The surface this binder covers is a mostly helical patch of the target with three characters: a greasy, partly aromatic area, a stretch lined with small alanines, and a rim of charged and polar groups. The target is a transglycosylase SLT domain-containing protein from Gammaproteobacteria, and the binder is a 63-residue minibinder. Every pose and every effect described here is what a structure prediction model expects, not a measurement, and real binding may differ.

Target sequence: MGICATELREFVIRPTLEHLDSYSLAAENLLLATAAQESGLGFHLRQDSGERKGLGIYQINEDLHNDIWDNYLALDADLASTVRGIASQHDFLKQPHAELATNLTYSTAIAWLIYRRANVVLPSDCNMMALADCWLKFYPTIQENPSAEHFTSNVKFFIGPETGIAA

Starting binder sequence: VTFSEFIAKFRAFDDAMNGTDDDGNPDLVEAAERFAEAAKDWPELVPLLGPEYADRLRRVVGR

This is the structural model for those sequences.
């Protein structure tokens, strides 16, 4: 099993969104559900099949990570400085993609900014199908044949009933 | 200059800081020269170095 969903909310997702002045319950639920779908809340941090598809609990690939910096963060120095401050002082500059796997707060910030750059429309009622539709529309998953059914199954399995996500 | 190119130039800078020449010259001067060249086309991302390296660059290049 992956990281405890309640602890991931409390120690990582909520503080990260607050730090980015972006907190809402909808954003928190979307990121938690995304991590459940992409990695089973950190059950794996990398594919071991020899394909280099994604890193960390959100399975962000290296090309997307480069693209966020090149075409989003580079245009907003204050935001770039904020995101840089979340990353390690030295290791990030040597191995920036590895930070996605080793730093939960950093990977959460990047995952949120992927959604924000795509102009995500957050669901008002935070129900399971609305979160699935949001993920399908706005998150560039590396998964083959993404489906709402697979998303809802993973969210139910990894997050469980105590998350506040309605069915 | 892309993020990947900036990182590659930082790696060259960091390698220079960790090495010493045969005469014991400060690695910081060579490192600052190599990084100043890397950063000239991407000045808005120099803060990405973090405060430790930014301070080193300021002292070497007089900024």
């Amino acid at each position: 099993m992956g990281i405890c969903a309640t602890e991931l909310r409390e120690f990582v997702i909520r503080p990260t969104l607050e730090h980015l002045d972006s907190y809402s319950l909808a954003a928190e639920n979307l990121l938690l559900a995304t991590a459940a779908q992409e990695s089973g809340l950190g059950f794996h941090l990398r594919q071991d099949s020899g394909e280099r598809k994604g890193l960390g609990i959100y399975q962000i690939n290296e090309d997307l990570h480069n693209d966020i910096w090149d075409n989003y963060l580079a245009l907003d120095a204050d935001l770039a400085s904020t995101v840089r401050g979340i990353a390690s002082q030295h290791d990030f500059l040597k191995q920036p993609h590895a930070e996605l796997a080793t730093n939960l707060t950093y990977s959460t910030a990047i995952a949120w900014l992927i959604y924000r750059r795509a102009n995500v429309v957050l669901p008002s009622d935070c129900n399971m199908m609305a979160l699935a539709d949001c993920w399908l529309k706005f998150y560039p998953t590396i998964q083959e044949n993404p489906s709402a059914e697979h998303f809802t199954s993973n969210v139910k399995f990894f997050i469980g009933p105590e998350t506040g996500i309605a069915a | 200059v892309t993020f990947s190119e900036f990182i590659a130039k930082f790696r060259a800078f960091d390698d220079a800081m960790n090495g010493t020449d045969d005469d014991g010259n400060p690695d910081l001067v060579e490192a600052a020269e190599r990084f100043a060249e890397a950063a000239k086309d991407w000045p808005e991302l120099v803060p990405l170095l973090g405060p430790e390296y930014a301070d080193r660059l300021r002292r070497v290049v007089g900024r």

On the target, N66, W69 and D70 sit close together on a helix, and F92, L93, K94 and P96 form a second cluster. R84, Q89 and H90 lie beside them. In the starting pose, the binder's helix 1 covers the first two groups: F3 and I7 supply greasy contacts, S4 bonds to N66, and R11 and D14 both engage K94. A binder loop around L48 and L49 reaches W69, R84 and Q89, while Y53 on helix 3 meets H90 and L93. Each mutant below carries one substitution and is compared with the parent, meaning the best design so far.

## Trial 1: I7L

When I7L is introduced into the parent, predicted binding to the target declines. I7 sits on the binder's helix 1, where it nestles against L93 and P96 of the target. The model does not settle on a reliable placement for L7, so its new contacts cannot be read. Leucine is as large and as greasy as isoleucine, so the difference probably lies in side-chain shape. The parent is unchanged.

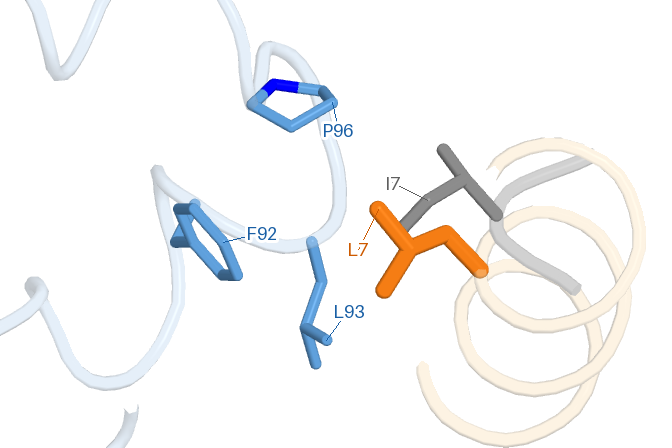
Close-up of I7L, with the old side chain in gray, the new one in orange and target residues F92, L93 and P96 in blue. Each close-up shows one of several predicted models, with close polar atoms joined by dashes; a bond that most other predictions lack is treated as absent in the text.

## Trial 2: F3L

If F3L is introduced, the predicted verdict for binding is impairment. Near the start of helix 1, the binder's F3 rests against N66, W69, F92 and P96 of the target, and its backbone hydrogen-bonds to D70. With leucine there, the model gives no dependable pose. A likely reason is the loss of the aromatic ring, which suits a pocket containing W69 and F92. The starting design remains the parent.

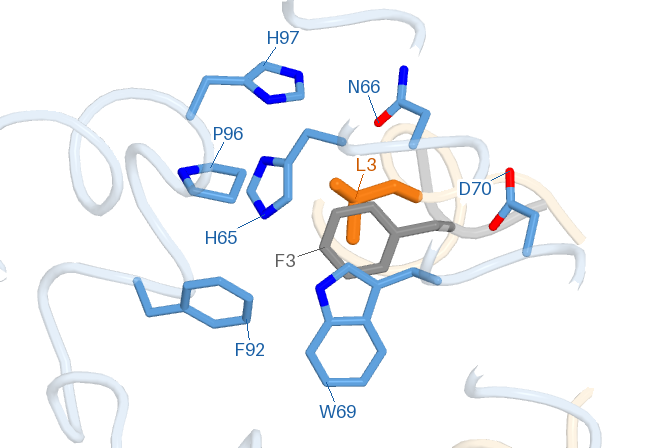
Close-up of F3L, with target residues H65, N66, W69, D70, F92, P96 and H97.

## Trial 3: R11T

From what the model says, R11T likely diminishes binding. The side chain of R11, on the binder's helix 1, hydrogen-bonds to the backbone of the target's K94. Where T11 would sit is left uncertain, so no replacement contact can be claimed. Threonine is polar but much shorter than arginine, and it probably cannot reach as far. The parent keeps its arginine.

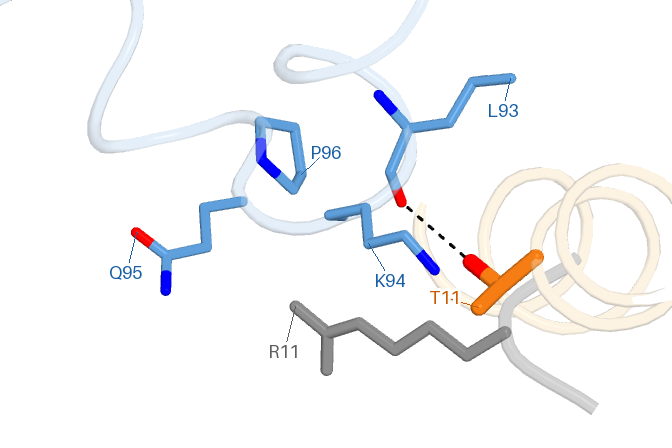
Close-up of R11T, with target residues L93, K94, Q95 and P96.

## Trial 4: N18S

Once N18S is introduced, the binder becomes, by prediction, neither tighter nor weaker. N18 is on helix 1 but has no lasting contact with the target, and S18 has none either. Swapping one small polar side chain for another away from the interface probably leaves the binding surface undisturbed. The mutant offers no advantage, so the parent stays.

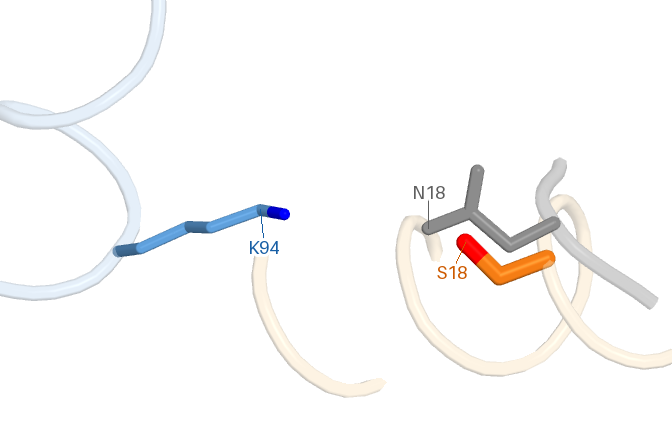
Close-up of N18S, with target residue K94.

## Trial 5: F10L

Once F10L is in the sequence, predicted affinity is about unchanged. F10, on the binder's helix 1, lies against the target's L93, and L10 does the same. Around it, the binder's I7 picks up F92, while R11 touches L93 and moves its hydrogen bond from the backbone of K94 to that of L93. Leucine is greasy enough to keep the central contact, which suggests that an aromatic ring is not essential here. The parent is not replaced.

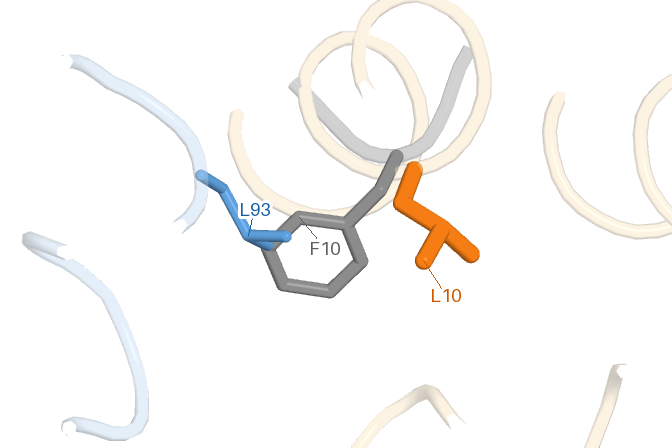
Close-up of F10L, with the old binder laid onto the new pose and target residue L93.

## Trial 6: S4G

So here's the deal with the S4G mutant: it is predicted to bind the target worse. On helix 1, the binder's S4 hydrogen-bonds to N66 of the target. Glycine has no side chain to make that bond, which probably accounts for at least part of the loss. The model is also unsure how G4 would be placed. Serine stays in the parent.

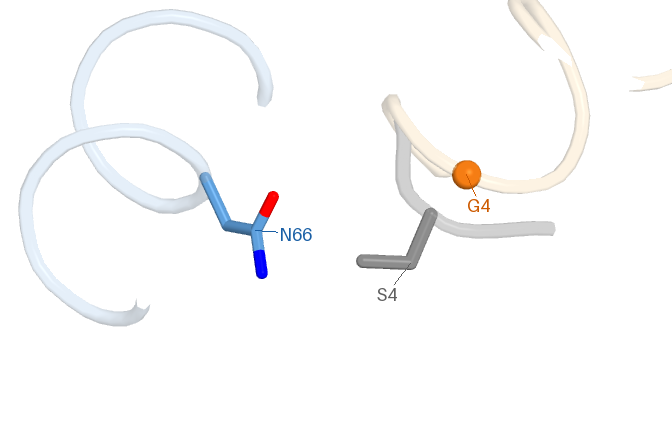
Close-up of S4G, with target residue N66.

## Trial 7: F10I

When F10I is introduced into the parent, predicted binding declines. This is the helix 1 position where the binder's F10 meets the target's L93. For I10 the model commits to no clear arrangement, so whether that contact survives is unknown. Isoleucine matches leucine in size and greasiness, yet F10L held steady, so neither property explains the result. Side-chain shape may matter, but the contacts do not show it. The parent carries on with F10.

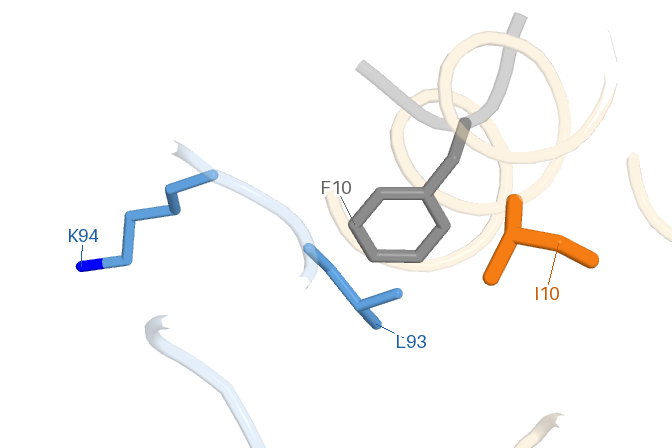
Close-up of F10I, with target residues L93 and K94.

## Trial 8: P47I

If P47I is introduced, the predicted verdict for binding is a large improvement. P47 sits in a binder loop and only grazes the target's R84; I47 only grazes S81. The bigger change is a shift of the whole pose. The binder's W42 now lies on W69 and A74, and E44 reaches A77. In exchange, L48 gives up W69, and the backbones of L48 and L49 give up their hydrogen bonds to R84. Proline is rigid, so replacing it may let the loop settle differently. This mutant becomes the new parent.

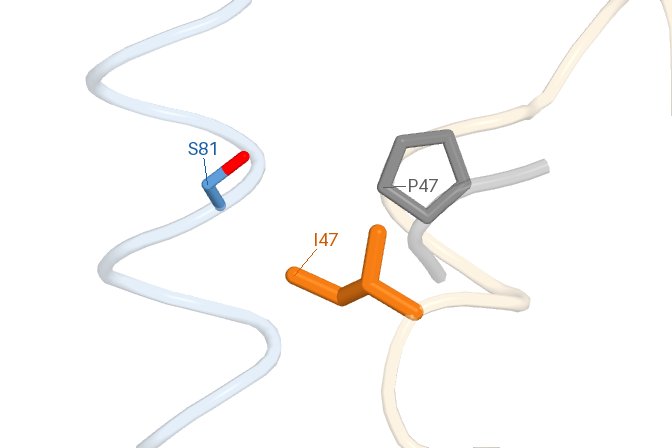
Close-up of P47I, with target residue S81.

## Trial 9: L48F

From what the model says, L48F likely has no real effect on binding. In the new parent, L48 lies in the binder loop against the target's R84, and its backbone hydrogen-bonds to Q89. F48 keeps both interactions and also touches G85. The larger ring reaches a little more surface, but apparently not enough to matter. The P47I design remains the parent.

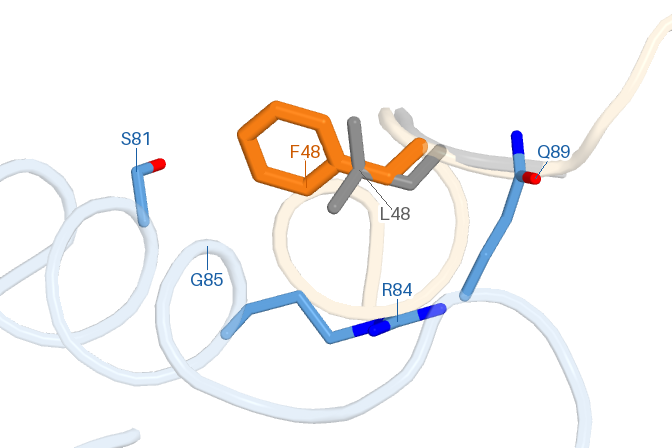
Close-up of L48F, with target residues S81, R84, G85 and Q89.

## Trial 10: F3M

Once F3M is introduced, the binder becomes, by prediction, a far weaker binder. As before, F3 sits on helix 1 among the target's N66, W69, F92 and P96, with a backbone hydrogen bond to D70. No trustworthy position emerges for M3. Methionine is greasy but not aromatic, as leucine is, and both substitutions are predicted to hurt, which again points to the ring. The parent keeps F3.

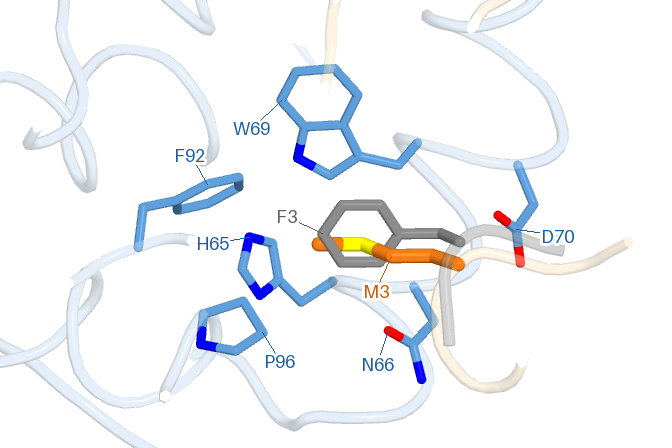
Close-up of F3M, with target residues H65, N66, W69, D70, F92 and P96.

## Trial 11: F10M

Once F10M is in the sequence, predicted affinity is much lower. F10 still rests on the target's L93 from the binder's helix 1, but the model cannot say with any confidence where M10 goes. Losing the ring cannot be the whole story, because leucine was tolerated here. Methionine's long, flexible chain may be harder to hold in place, though that is only a guess. The parent stands.

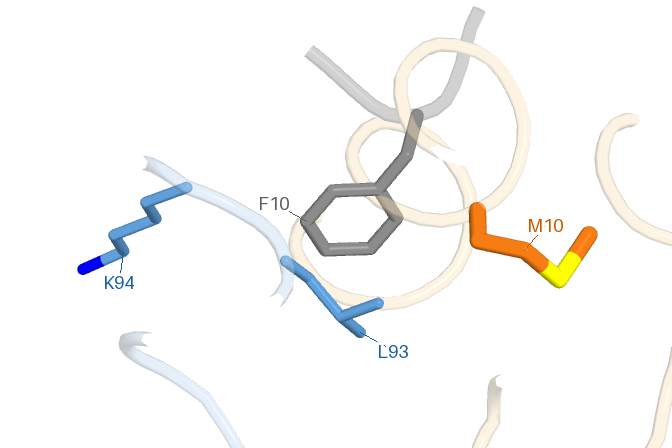
Close-up of F10M, with target residues L93 and K94.

## Trial 12: F6L

So here's the deal with the F6L mutant: it is predicted to bind the target about the same. F6 is on helix 1 and only brushes the target's L93; L6 has no lasting contact. Elsewhere, the binder's F10 gains K94 and L45 gains R84. The backbone hydrogen bond of L48 moves from Q89 to R84, and that of G50 to H90 is lost. Since F6 contributes little directly, a smaller greasy residue probably costs little. The parent is retained.

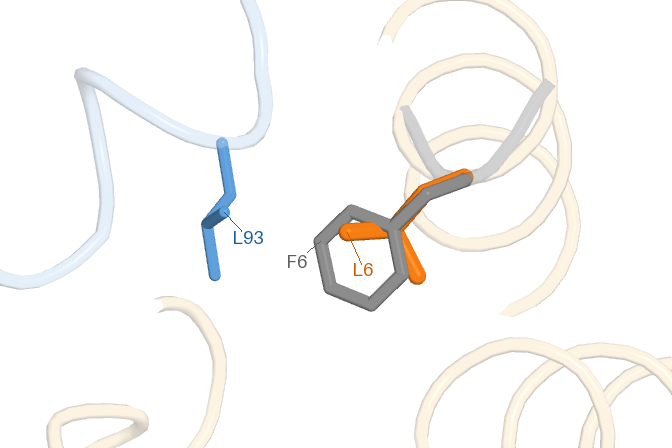
Close-up of F6L, with target residue L93.

## Trial 13: W42L

When W42L is introduced into the parent, predicted binding declines. W42, in the binder's loop, covers W69 and A74 of the target. L42 makes no lasting contact, probably because leucine is smaller and lacks the aromatic face that meets W69. Two neighboring interactions also disappear: E44 against A77, and the backbone hydrogen bond from G50 to H90. The parent keeps its tryptophan.

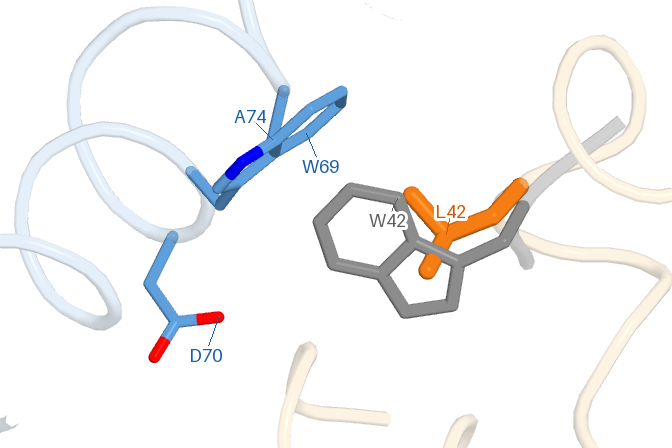
Close-up of W42L, with target residues W69, D70 and A74.

## Trial 14: W42R

If W42R is introduced, the predicted verdict for binding is improvement. The tryptophan's contacts with the target's W69 and A74 give way to a different kind of interaction: the side chain of R42 hydrogen-bonds to the backbone of W69 and forms a salt bridge with D70. Nearby, I47 now touches R84 and L48 touches Q89. The likely reason is charge, since positive arginine suits negative D70. This mutant, carrying both I47 and R42, is the new parent.

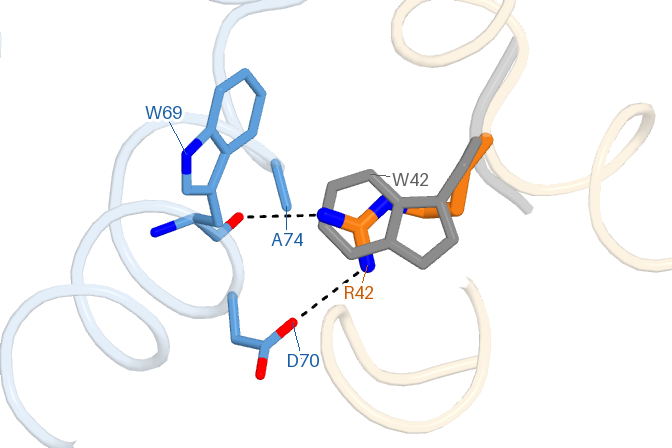
Close-up of W42R, with target residues W69, D70 and A74.

## Trial 15: L45F

From what the model says, L45F likely diminishes binding, and by a large margin. In the binder's loop, L45 lies on the target's W69, and its backbone hydrogen-bonds to R84. F45 keeps W69 and adds A74, but the bond to R84 goes. So does the hydrogen bond from R42 to the backbone of W69. E44 trades A80 for A74, I47 trades S81 for A80, and L48 gains W69. The bulkier ring probably crowds the loop out of its favored arrangement. The parent is unchanged.

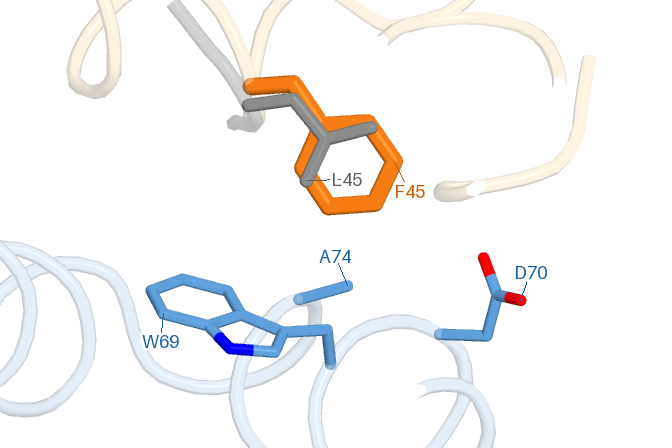
Close-up of L45F, with the old binder laid onto the new pose and target residues W69, D70 and A74.

## Trial 16: L49F

Once L49F is introduced, the binder becomes, by prediction, a far weaker binder. L49 is a loop residue that only skims the target's H90 and L93. F49 looks busier: it rests on L93, and its backbone hydrogen-bonds to H90. Meanwhile G50 loses its own backbone bond to H90, and L48 swaps its backbone bond from Q89 to R84 while touching G85. These contacts do not explain so large a drop. The parent keeps L49.

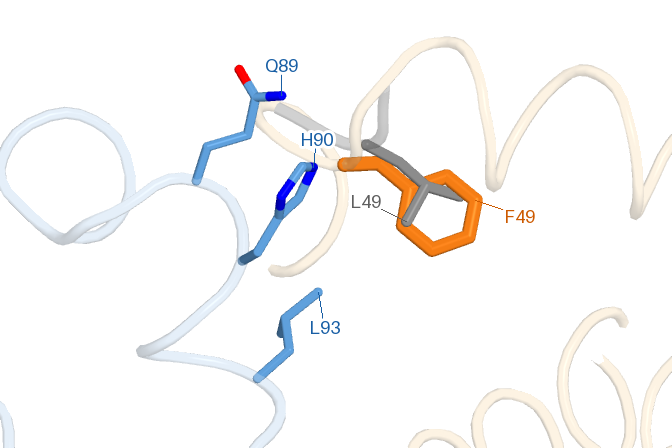
Close-up of L49F, with target residues Q89, H90 and L93.

## The overall best

The best design is the starting binder with P47I + W42R, and it is predicted to bind far better than the start.

Final binder sequence: VTFSEFIAKFRAFDDAMNGTDDDGNPDLVEAAERFAEAAKDRPELVILLGPEYADRLRRVVGR

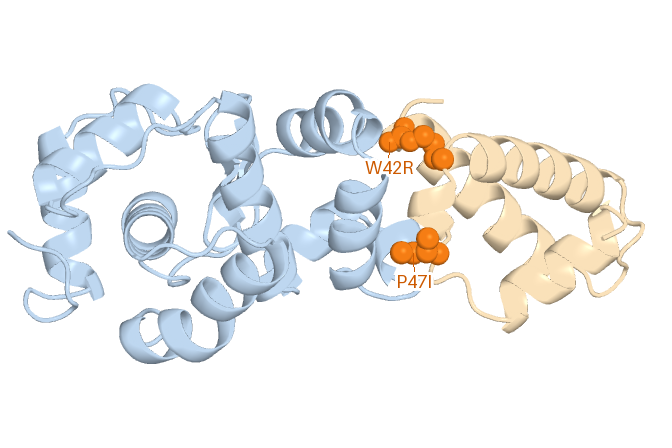
The whole final complex, with the target in pale blue, the binder in pale orange and the side chains that differ from the start as orange spheres.

## What this target wants from a binder

The predictions favor a helix 1 that keeps its anchors. Position 3 wants an aromatic side chain against W69, F92 and P96, since both leucine and methionine are expected to weaken binding. Position 4 wants a side chain that can hydrogen-bond to N66, and position 7 favors isoleucine over leucine beside L93 and P96. Position 11 favors a long arginine that reaches the backbone of K94. Position 10 accepts phenylalanine or leucine against L93, but not isoleucine or methionine, so being greasy is not enough. Positions 6 and 18 tolerated the one change tried at each.

In the loop, position 42 favors a positive charge facing D70. Tryptophan is a workable second choice, while leucine does too little. Arginine was tried only with I47 already present, so its value beside P47 is unknown. Position 47 favors isoleucine over proline, apparently through the shifted pose more than through its own contacts.

Extra bulk in this loop calls for caution. Phenylalanine is predicted to be harmless at position 48 but very costly at positions 45 and 49, even where it appears to gain contacts. The broader lesson is to match charge to D70, keep the aromatic anchor near W69 and F92, and avoid judging a substitution by its new contacts alone.